The target is an SRA1/Sec31 domain-containing protein from Allomyces macrogynus: MTIPGWNDPNAAIFHAHLDDTADAAQDQVHARLAAVVDKVKAAPPAGLNTRIIADSEKRLQDVLQRLHTHALPTPLAAQIALVLDAYEAQNADETARQLQTLSTSFVDESRWIVGLRRLLAA

The starting binder is a nanobody of 125 residues: QVQLQESGGGLVQAGGSLRLSCAASGGTSSLGIMGWFRQAPGKEREFVAASLLALGRRYYADSVRGRFTISRDNAKNTVYLEMNSLKPEDTAVYYCAAATGVPPEFYEVSSYDFWGQGTQVTVSS

Structure prediction before any mutation:
């Protein structure tokens, strides 16, 4: 049985918002993620040494480049935004939950997600 | 545990309008997406619309795009489906659905963790 809009997984269901642009959303996520990297480098949390910060930043270059060029799938960008929302609200439990969801939902992204988890750990 | 409660279904003539509501309660802080599916008699449940929490993005199945609008009231953890220009083929049980985070295949039934019991919409010709 064919479900309307379901049998075209690349296009029919992933419509842009009627009133929004997809590019502006990824620009915002890019800026927010880059700001986290800058913040952690400028004021490293206790227990997070310079070598770990540098490795984590290196891992994140893939996702940062993809956000900058608007090449990230929208569900992934939205999940990153949820992680950042929790982190910016200083909600450690929710940050951990959203990082776990990021890891389990996007298994092919593990290399840079490890970097993100390290930067957001207290 | 997240619980979803739909309301607003009913009988309407073709060309008419209805507004469905879905209130979420319990442990809702980790939800990343809420949306609507529908199931017509003898058919499988199909995606209708979804609203992402973080980016304000809204998605619609091709069959309802331009006629249906999903919206959300974050203060009440409630999503709405405003259905306009209704057709007899829109007749179905409409289900509210939600998931923690944002699943990559959010148009699939299996991606959603929580479901309401459904509300009937009947569009007469």
């Amino acid at each position: 049985m064919t479900i309307p809009g379901w049998n075209d997984p690349n296009a029919a269901i992933f419509h842009a918002h009627l009133d929004d642009t997809a590019d502006a959303a990824q620009d915002q996520v890019h800026a927010r993620l880059a700001a986290v990297v800058d913040k952690v480098k400028a004021a490293p949390p206790a227990g997070l040494n310079t070598r770990i910060i540098a490795d984590s930043e290196k891992r994140l270059q893939d996702v940062l480049q993809r956000l900058h060029t608007h090449a990230l799938p929208t569900p992934l960008a939205a999940q990153i935004a949820l992680v950042l929302d929790a982190y910016e609200a200083q909600n450690a439990d929710e940050t951990a939950r959203q990082l776990q969801t990021l890891s389990t939902s996007f298994v092919d992204e593990s290399r840079w997600i490890v970097g993100l988890r390290r930067l957001l750990a207290a | 545990q997240v619980q979803l409660q739909e309301s607003g279904g009913g009988l309407v003539q073709a060309g008419g309008s209805l507004r469905l509501s879905c209130a979420a309660s319990g442990g809702t802080s980790s939800l990343g997406i809420m949306g609507w599916f529908r199931q017509a008699p003898g058919k499988e449940r199909e995606f209708v619309a979804a609203s992402l929490l973080a980016l304000g993005r809204r998605y619609y199945a091709d069959s309802v795009r331009g006629r249906f609008t999903i919206s959300r009231d974050n203060a009440k953890n409630t999503v709405y489906l405003e259905m306009n220009s209704l057709k007899p083929e829109d007749t179905a049980v409409y289900y509210c659905a939600a998931a923690t985070g944002v699943p990559p295949e959010f148009y699939e039934v299996s991606s959603y963790d929580f479901w309401g019991q459904g509300t009937q919409v009947t569009v007469s010709s």

Residues are numbered sequentially along each chain, without an antibody numbering scheme. Every structure and every statement about binding here comes from calculation rather than experiment.

The site is largely helical and centers on target Thr74, Pro75, Ala77, Ala78, Ala81 and Leu82, a mostly nonpolar patch. The binder covers it with Ala54, Leu55 and Arg57 from its CDR2 loop and Val102 and Phe106 from CDR3. On one side, binder Ser30 in CDR1 hydrogen-bonds to target Glu94, Arg97 and Gln98. On the other, binder Phe47, Tyr59, Asp62 and Tyr107 meet the target segment from Ala12 to His15.

## Design 1: Gly101 to Asn

With Gly101 changed to Asn, the binder is predicted to bind more weakly than the starting design. This CDR3 glycine only grazes target Gln79, Leu82, Gln98 and Thr101, and there may be little room for a side chain among them. The mutant cannot be placed reliably on the target, so crowding remains an inference. The mutation is dropped.

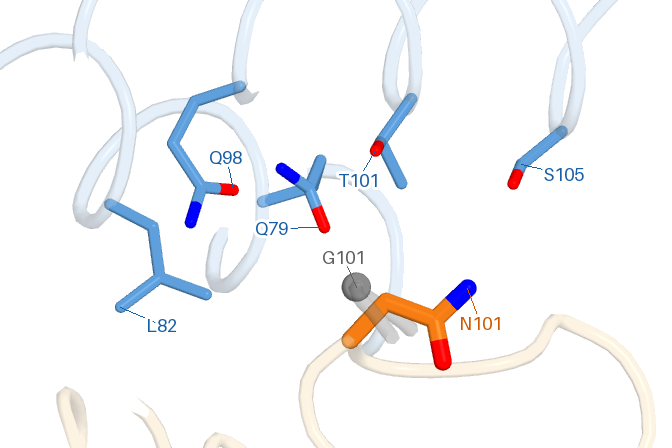
Binder Gly101 to Asn, with the old residue in gray, the new one in orange, and target Gln79, Leu82, Gln98 and Thr101 in blue. Throughout, dashed lines are the polar contacts of just the one model drawn; the text follows the consensus of the predictions, so the two can differ.

## Design 2: Tyr59 to Trp, Gly101 to Leu

The binder mutations Tyr59 to Trp and Gly101 to Leu together rank worse than the start. Tyr59, in CDR2, originally rests against target His15. Both replacements add bulk at the interface, but the modelled complex is too uncertain to show whether either is obstructed. Neither is kept.

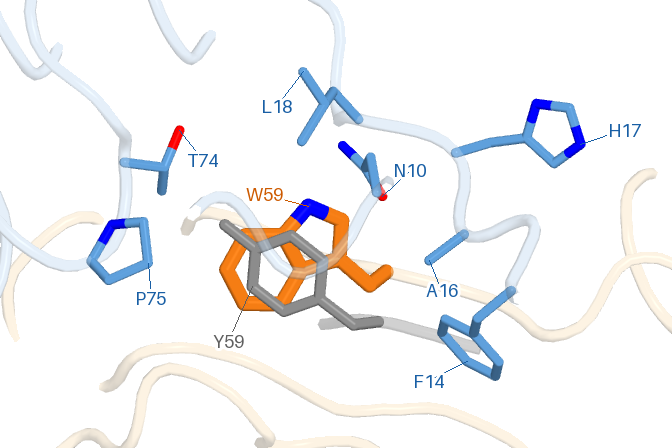
Binder Tyr59 to Trp, shown with target Phe14, Ala16, His17, Leu18 and Thr74.

## Design 3: Leu52 to Gly, Tyr59 to Lys

Changing binder Leu52 to Gly and Tyr59 to Lys is disfavored by the calculation, and the start remains the best design so far. The pair removes a leucine that brushes target Thr74 and Ala78 and replaces the ring beside target His15 with a flexible, charged chain. Lost nonpolar surface or a looser CDR2 could be responsible, but no dependable binding geometry emerges.

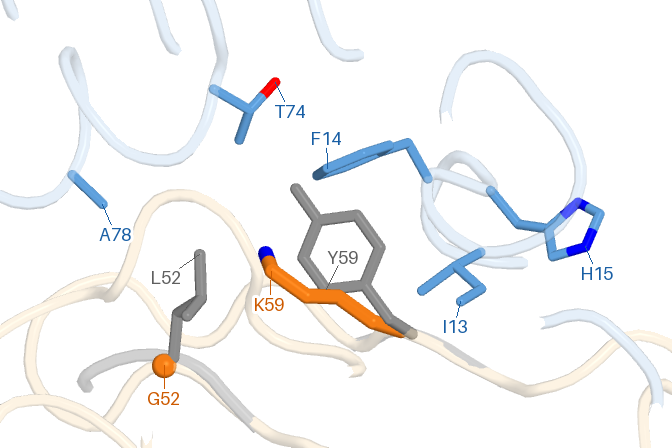
Binder Leu52 to Gly and Tyr59 to Lys, overlaid on the earlier pose with target Phe14, His15, Thr74 and Ala78.

## Design 4: Pro104 to Phe, Tyr107 to Phe

A binder carrying Pro104 to Phe and Tyr107 to Phe underperforms the start in silico and is set aside. Originally, Pro104 lies against target Ser105 and Phe106, and Tyr107 against target Ile13 and Phe14. Proline restricts the backbone, so replacing it may unsettle CDR3. The new contacts are uncertain, however, and the lost tyrosine hydroxyl could also matter.

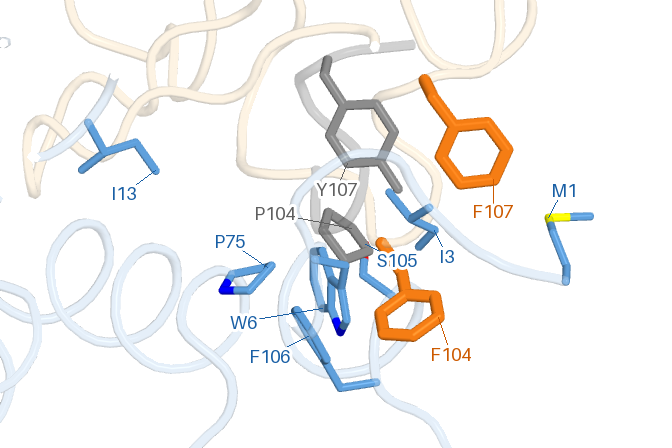
Binder Pro104 to Phe and Tyr107 to Phe, with target Trp6, Ile13, Pro75, Ser105 and Phe106.

## Design 5: Leu53 to Gly

Binder Leu53 to Gly is predicted to be tolerated, ranking about level with the start. Neither residue holds a consistent contact with the target from this CDR2 position. Hydrogen bonds appear elsewhere, from binder Ser29 to target Glu94 and from the backbone of binder Thr100 to target Gln98, but they bring no clear advantage. Leucine stays.

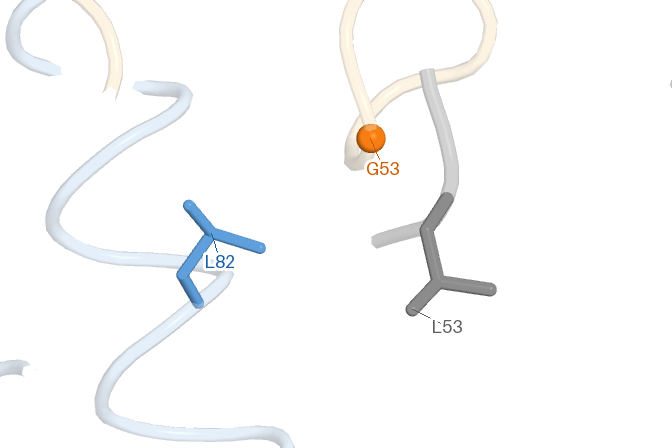
Binder Leu53 to Gly, shown with target Leu82.

## Design 6: Leu52 to Ser, Tyr59 to Arg

Combining Leu52 to Ser with Tyr59 to Arg in the binder is predicted to be damaging, so the start is retained. A polar group replaces the leucine near target Thr74 and Ala78, and a positive charge replaces the ring on target His15. As in design 3, the placement is unreliable. Both results suggest that at least one of these positions prefers a less polar side chain.

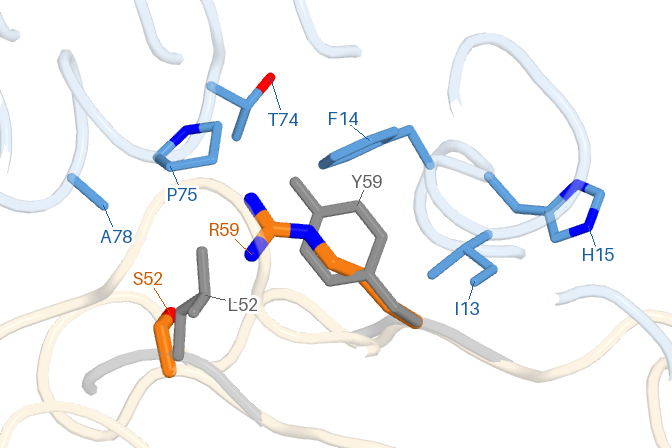
Binder Leu52 to Ser and Tyr59 to Arg, overlaid on the earlier pose with target His15, Thr74, Pro75 and Ala78.

## Design 7: Gly32 to Arg

Binder Gly32 to Arg ranks worse than the start and is discarded. This CDR1 glycine lies just within reach of target Leu82. A long, charged side chain plausibly fits poorly beside that hydrophobic residue, although the calculation offers no trustworthy arrangement to examine.

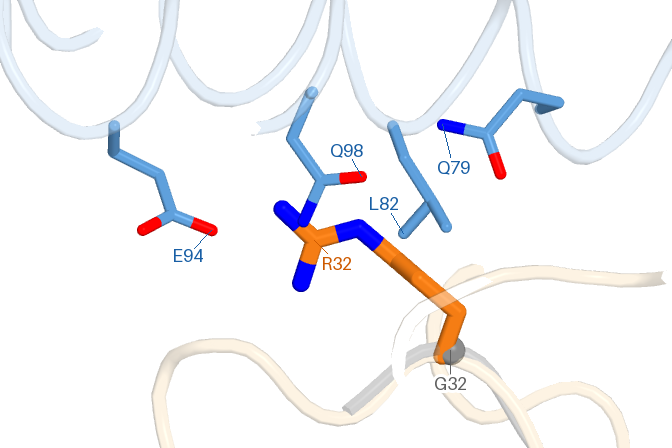
Binder Gly32 to Arg, overlaid on the earlier pose with target Gln79, Leu82, Glu94 and Gln98.

## Design 8: Gly101 to Asn, Phe106 to Trp

Pairing binder Gly101 to Asn with Phe106 to Trp gives weaker predicted binding than the start, and neither is adopted. Binder Phe106 originally covers target Pro75, but where the tryptophan would sit is unresolved. Since Asn101 is disfavored alone, the result shows only that the larger ring does not rescue it.

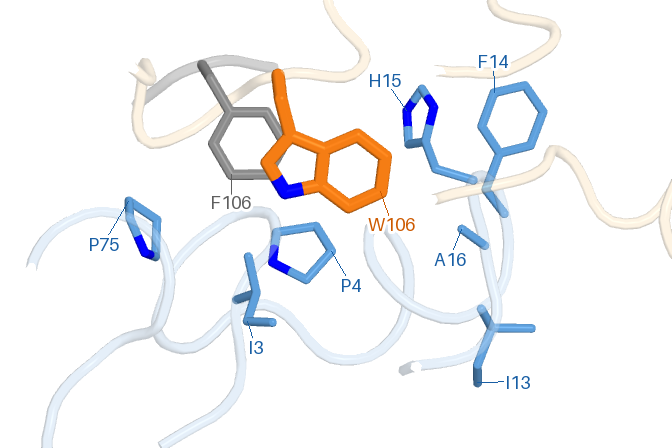
Binder Phe106 to Trp, with target Ile13, Phe14, His15 and Pro75.

## Design 9: Arg57 to Val

With Arg57 changed to Val, the binder is predicted to bind far more tightly than the start. Valine meets the same target residues, Ala22 and Thr74, but the nanobody shifts position. Binder Leu52 settles onto target Thr74 and Ala78, binder Asp62 leaves target Ala12, and the backbone of framework Tyr60 hydrogen-bonds to that of target His17.

A short, branched side chain may let the surfaces approach closely enough for their backbones to pair like neighboring strands. This becomes the best design so far.

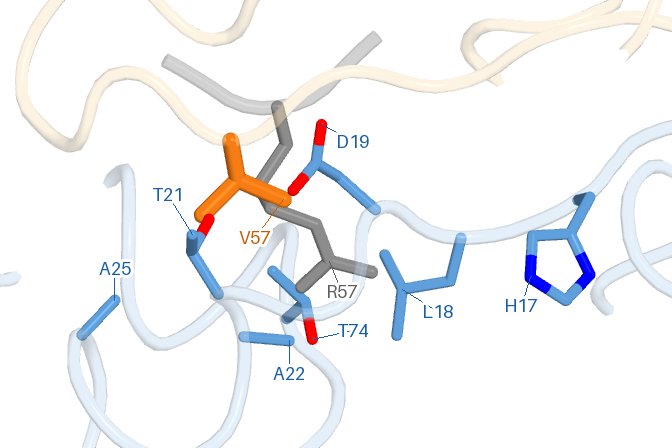
Binder Arg57 to Val, with target His17, Leu18, Asp19, Ala22 and Thr74.

## Design 10: Ile33 to Val, Tyr107 to Leu

Adding the binder mutations Ile33 to Val and Tyr107 to Leu yields a design that outperforms design 9 in silico. Position 33 has no persistent target contact before or after. Tyr107 also lacks one in the shifted complex, whereas leucine reaches target Ala16. That nonpolar contact is a plausible explanation, but an internal effect of Val33 cannot be excluded. Both are carried forward.

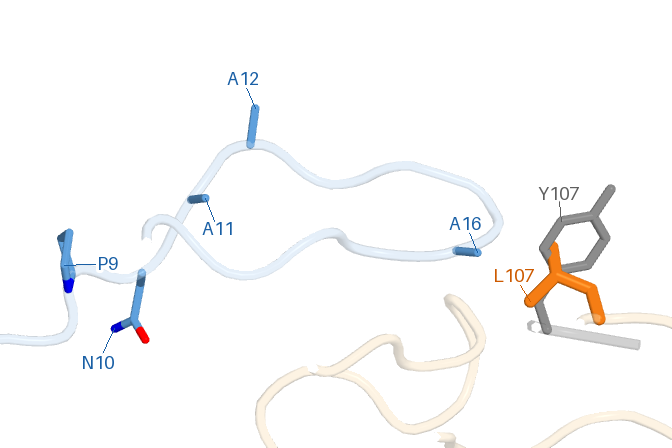
Binder Tyr107 to Leu, with target Pro9, Asn10, Ala11, Ala12 and Ala16.

## Design 11: Tyr59 to Val

Binder Tyr59 to Val is favored by the calculation over design 10. The tyrosine by now touches target Leu18 and Thr74, and valine keeps only Leu18. Binder Leu52 and Val57 also release target Thr74, while binder Arg58 gains packing against target Asp19.

Valine suits an extended backbone and may improve the fit along the target's Ala16 to Leu18 strand. The earlier Trp, Lys and Arg at position 59 are imperfect comparisons, since each came with a second mutation and preceded the shift. Design 11 is now the best design so far.

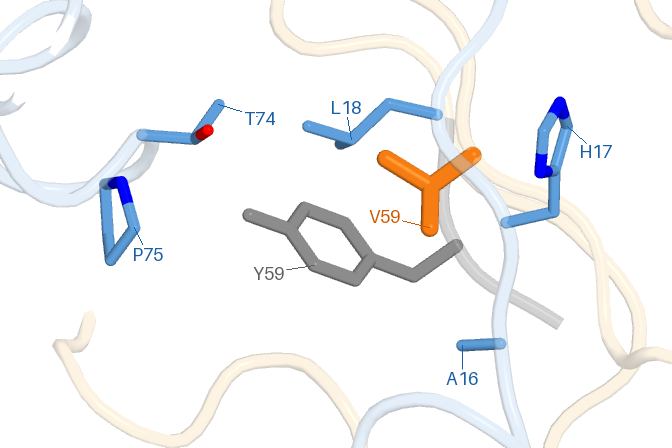
Binder Tyr59 to Val, with target Ala16, His17, Leu18 and Thr74.

## Design 12: Ser29 to Lys, Arg58 to His

Binder Ser29 to Lys and Arg58 to His leave the ranking essentially unchanged from design 11, which is retained. Serine only skims target Glu94, and lysine does the same with Glu94 and Asn91. Histidine preserves the arginine's packing and hydrogen bonds with target Asp19. Those bonds use the binder's backbone, which probably explains why the side chain can change.

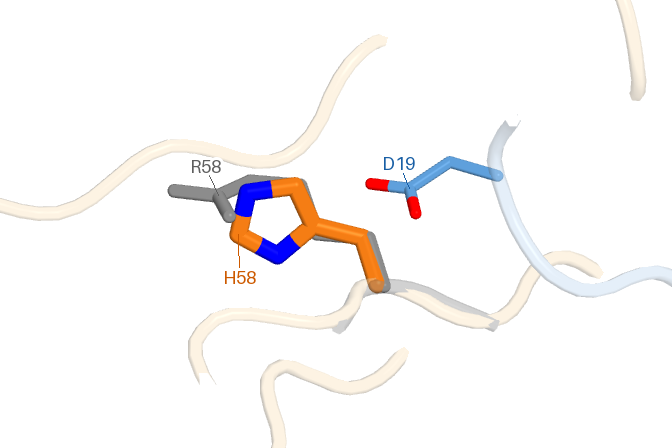
Binder Arg58 to His, shown with target Asp19.

## Design 13: Pro103 to Tyr

Binder Pro103 to Tyr is predicted to be neutral relative to design 11. Proline makes glancing contact with target Pro75, whereas tyrosine leans on target Thr101. The backbones of binder Gly56 and Thr100 gain hydrogen bonds to target Thr21 and Gln98, respectively, and binder Phe106 reaches target Trp6. Binder Val102, however, loses its packing on target Gln79. These changes may offset one another, and proline is kept.

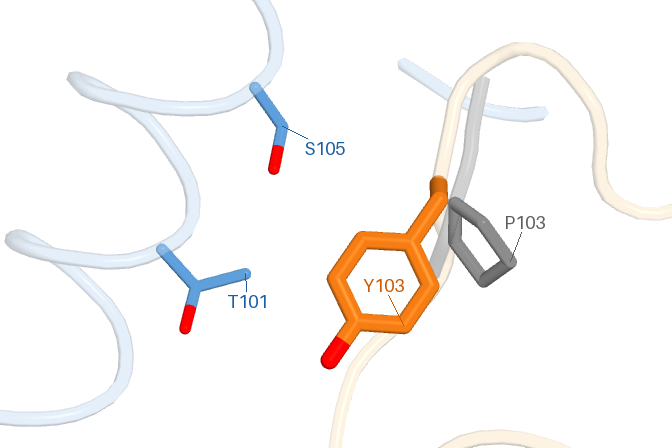
Binder Pro103 to Tyr, with target Thr101 and Ser105.

## Design 14: Leu55 to Phe

Changing binder Leu55 to Phe ranks about the same as design 11. The ring keeps the leucine's contacts with target Ala25, Ala77 and Ala78 and extends to Gln26, Val29 and Ala81. This alanine-rich surface seems to accept either hydrophobic residue, though the contacts do not explain why wider coverage brings no gain. The mutation is not adopted.

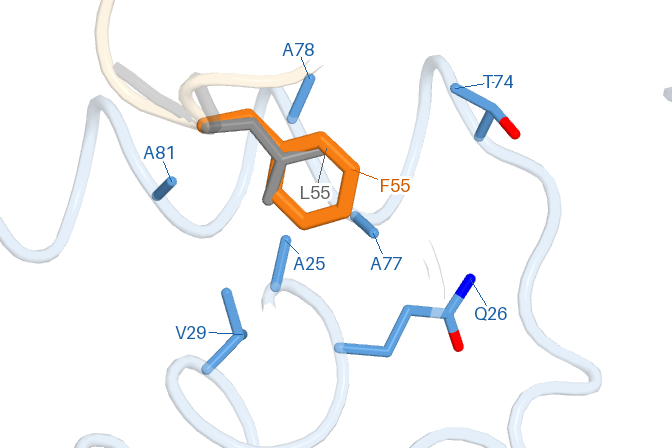
Binder Leu55 to Phe, with target Ala25, Gln26, Val29, Ala77, Ala78 and Ala81.

## Design 15: Ala54 to Gly

Binder Ala54 to Gly is predicted to weaken binding relative to design 11. The alanine methyl group fits against target Ala81 and Leu82, while glycine only brushes these and nearby Ala78 and Asp85. Binder Leu52 regains target Thr74, but binder Ser30 loses its hydrogen bond to target Glu94. The methyl probably fills useful space or steadies the loop, and alanine stays.

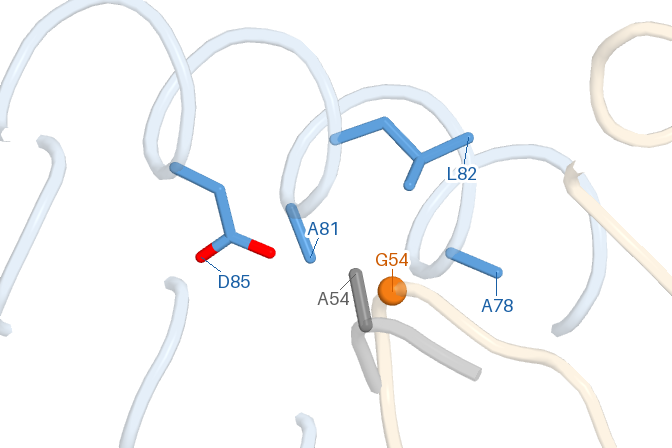
Binder Ala54 to Gly, with target Ala78, Ala81, Leu82 and Asp85.

## What the predictions favor

The best design overall is design 11, which ranks far better than the start. It carries Ile33 to Val, Arg57 to Val, Tyr59 to Val and Tyr107 to Leu, and its interface is predicted with confidence.

Its sequence is: QVQLQESGGGLVQAGGSLRLSCAASGGTSSLGVMGWFRQAPGKEREFVAASLLALGVRVYADSVRGRFTISRDNAKNTVYLEMNSLKPEDTAVYYCAAATGVPPEFLEVSSYDFWGQGTQVTVSS

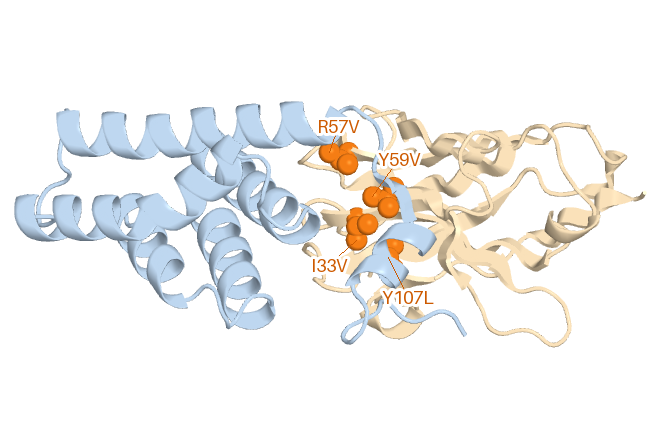
The final complex, with the target in pale blue, the binder in pale orange, and side chains that differ from the start as orange spheres.

The predictions favor a nonpolar CDR2 face against the target's helices. Valine at binder position 57, beside target Ala22, gives the largest computed gain. Binder Leu52 covers target Ala78, position 54 does better with a methyl group against target Ala81 and Leu82, and position 55 accepts Leu or Phe.

They also favor backbone pairing along the target's strand and its flanks, with binder Arg58, Tyr60 and Asp62 bonding to target Asp19, His17 and His15, respectively. Binder Arg65 adds a hydrogen bond to target His17. Aliphatic side chains suit this edge: binder Val59 on target Leu18 and, less certainly because it arrived with Val33, Leu107 on target Ala16.

In CDR3, Val102 and Phe106 cover target Pro75, the Val102 backbone bonds to target Gln79, and Pro104 meets target Ser105 and Phe106. Binder Ser30 supplies a polar contact with target Glu94.

The calculations argue against glycine at binder position 54 and, at least in the starting design, against enlarging Gly32 or Gly101. Evidence from paired mutations also cautions against replacing Leu52 or Pro104, or putting a bulkier or positively charged residue at position 59. Extra contacts alone do not ensure tighter predicted binding, and the favored binder combines modest hydrophobic side chains with closely paired backbones.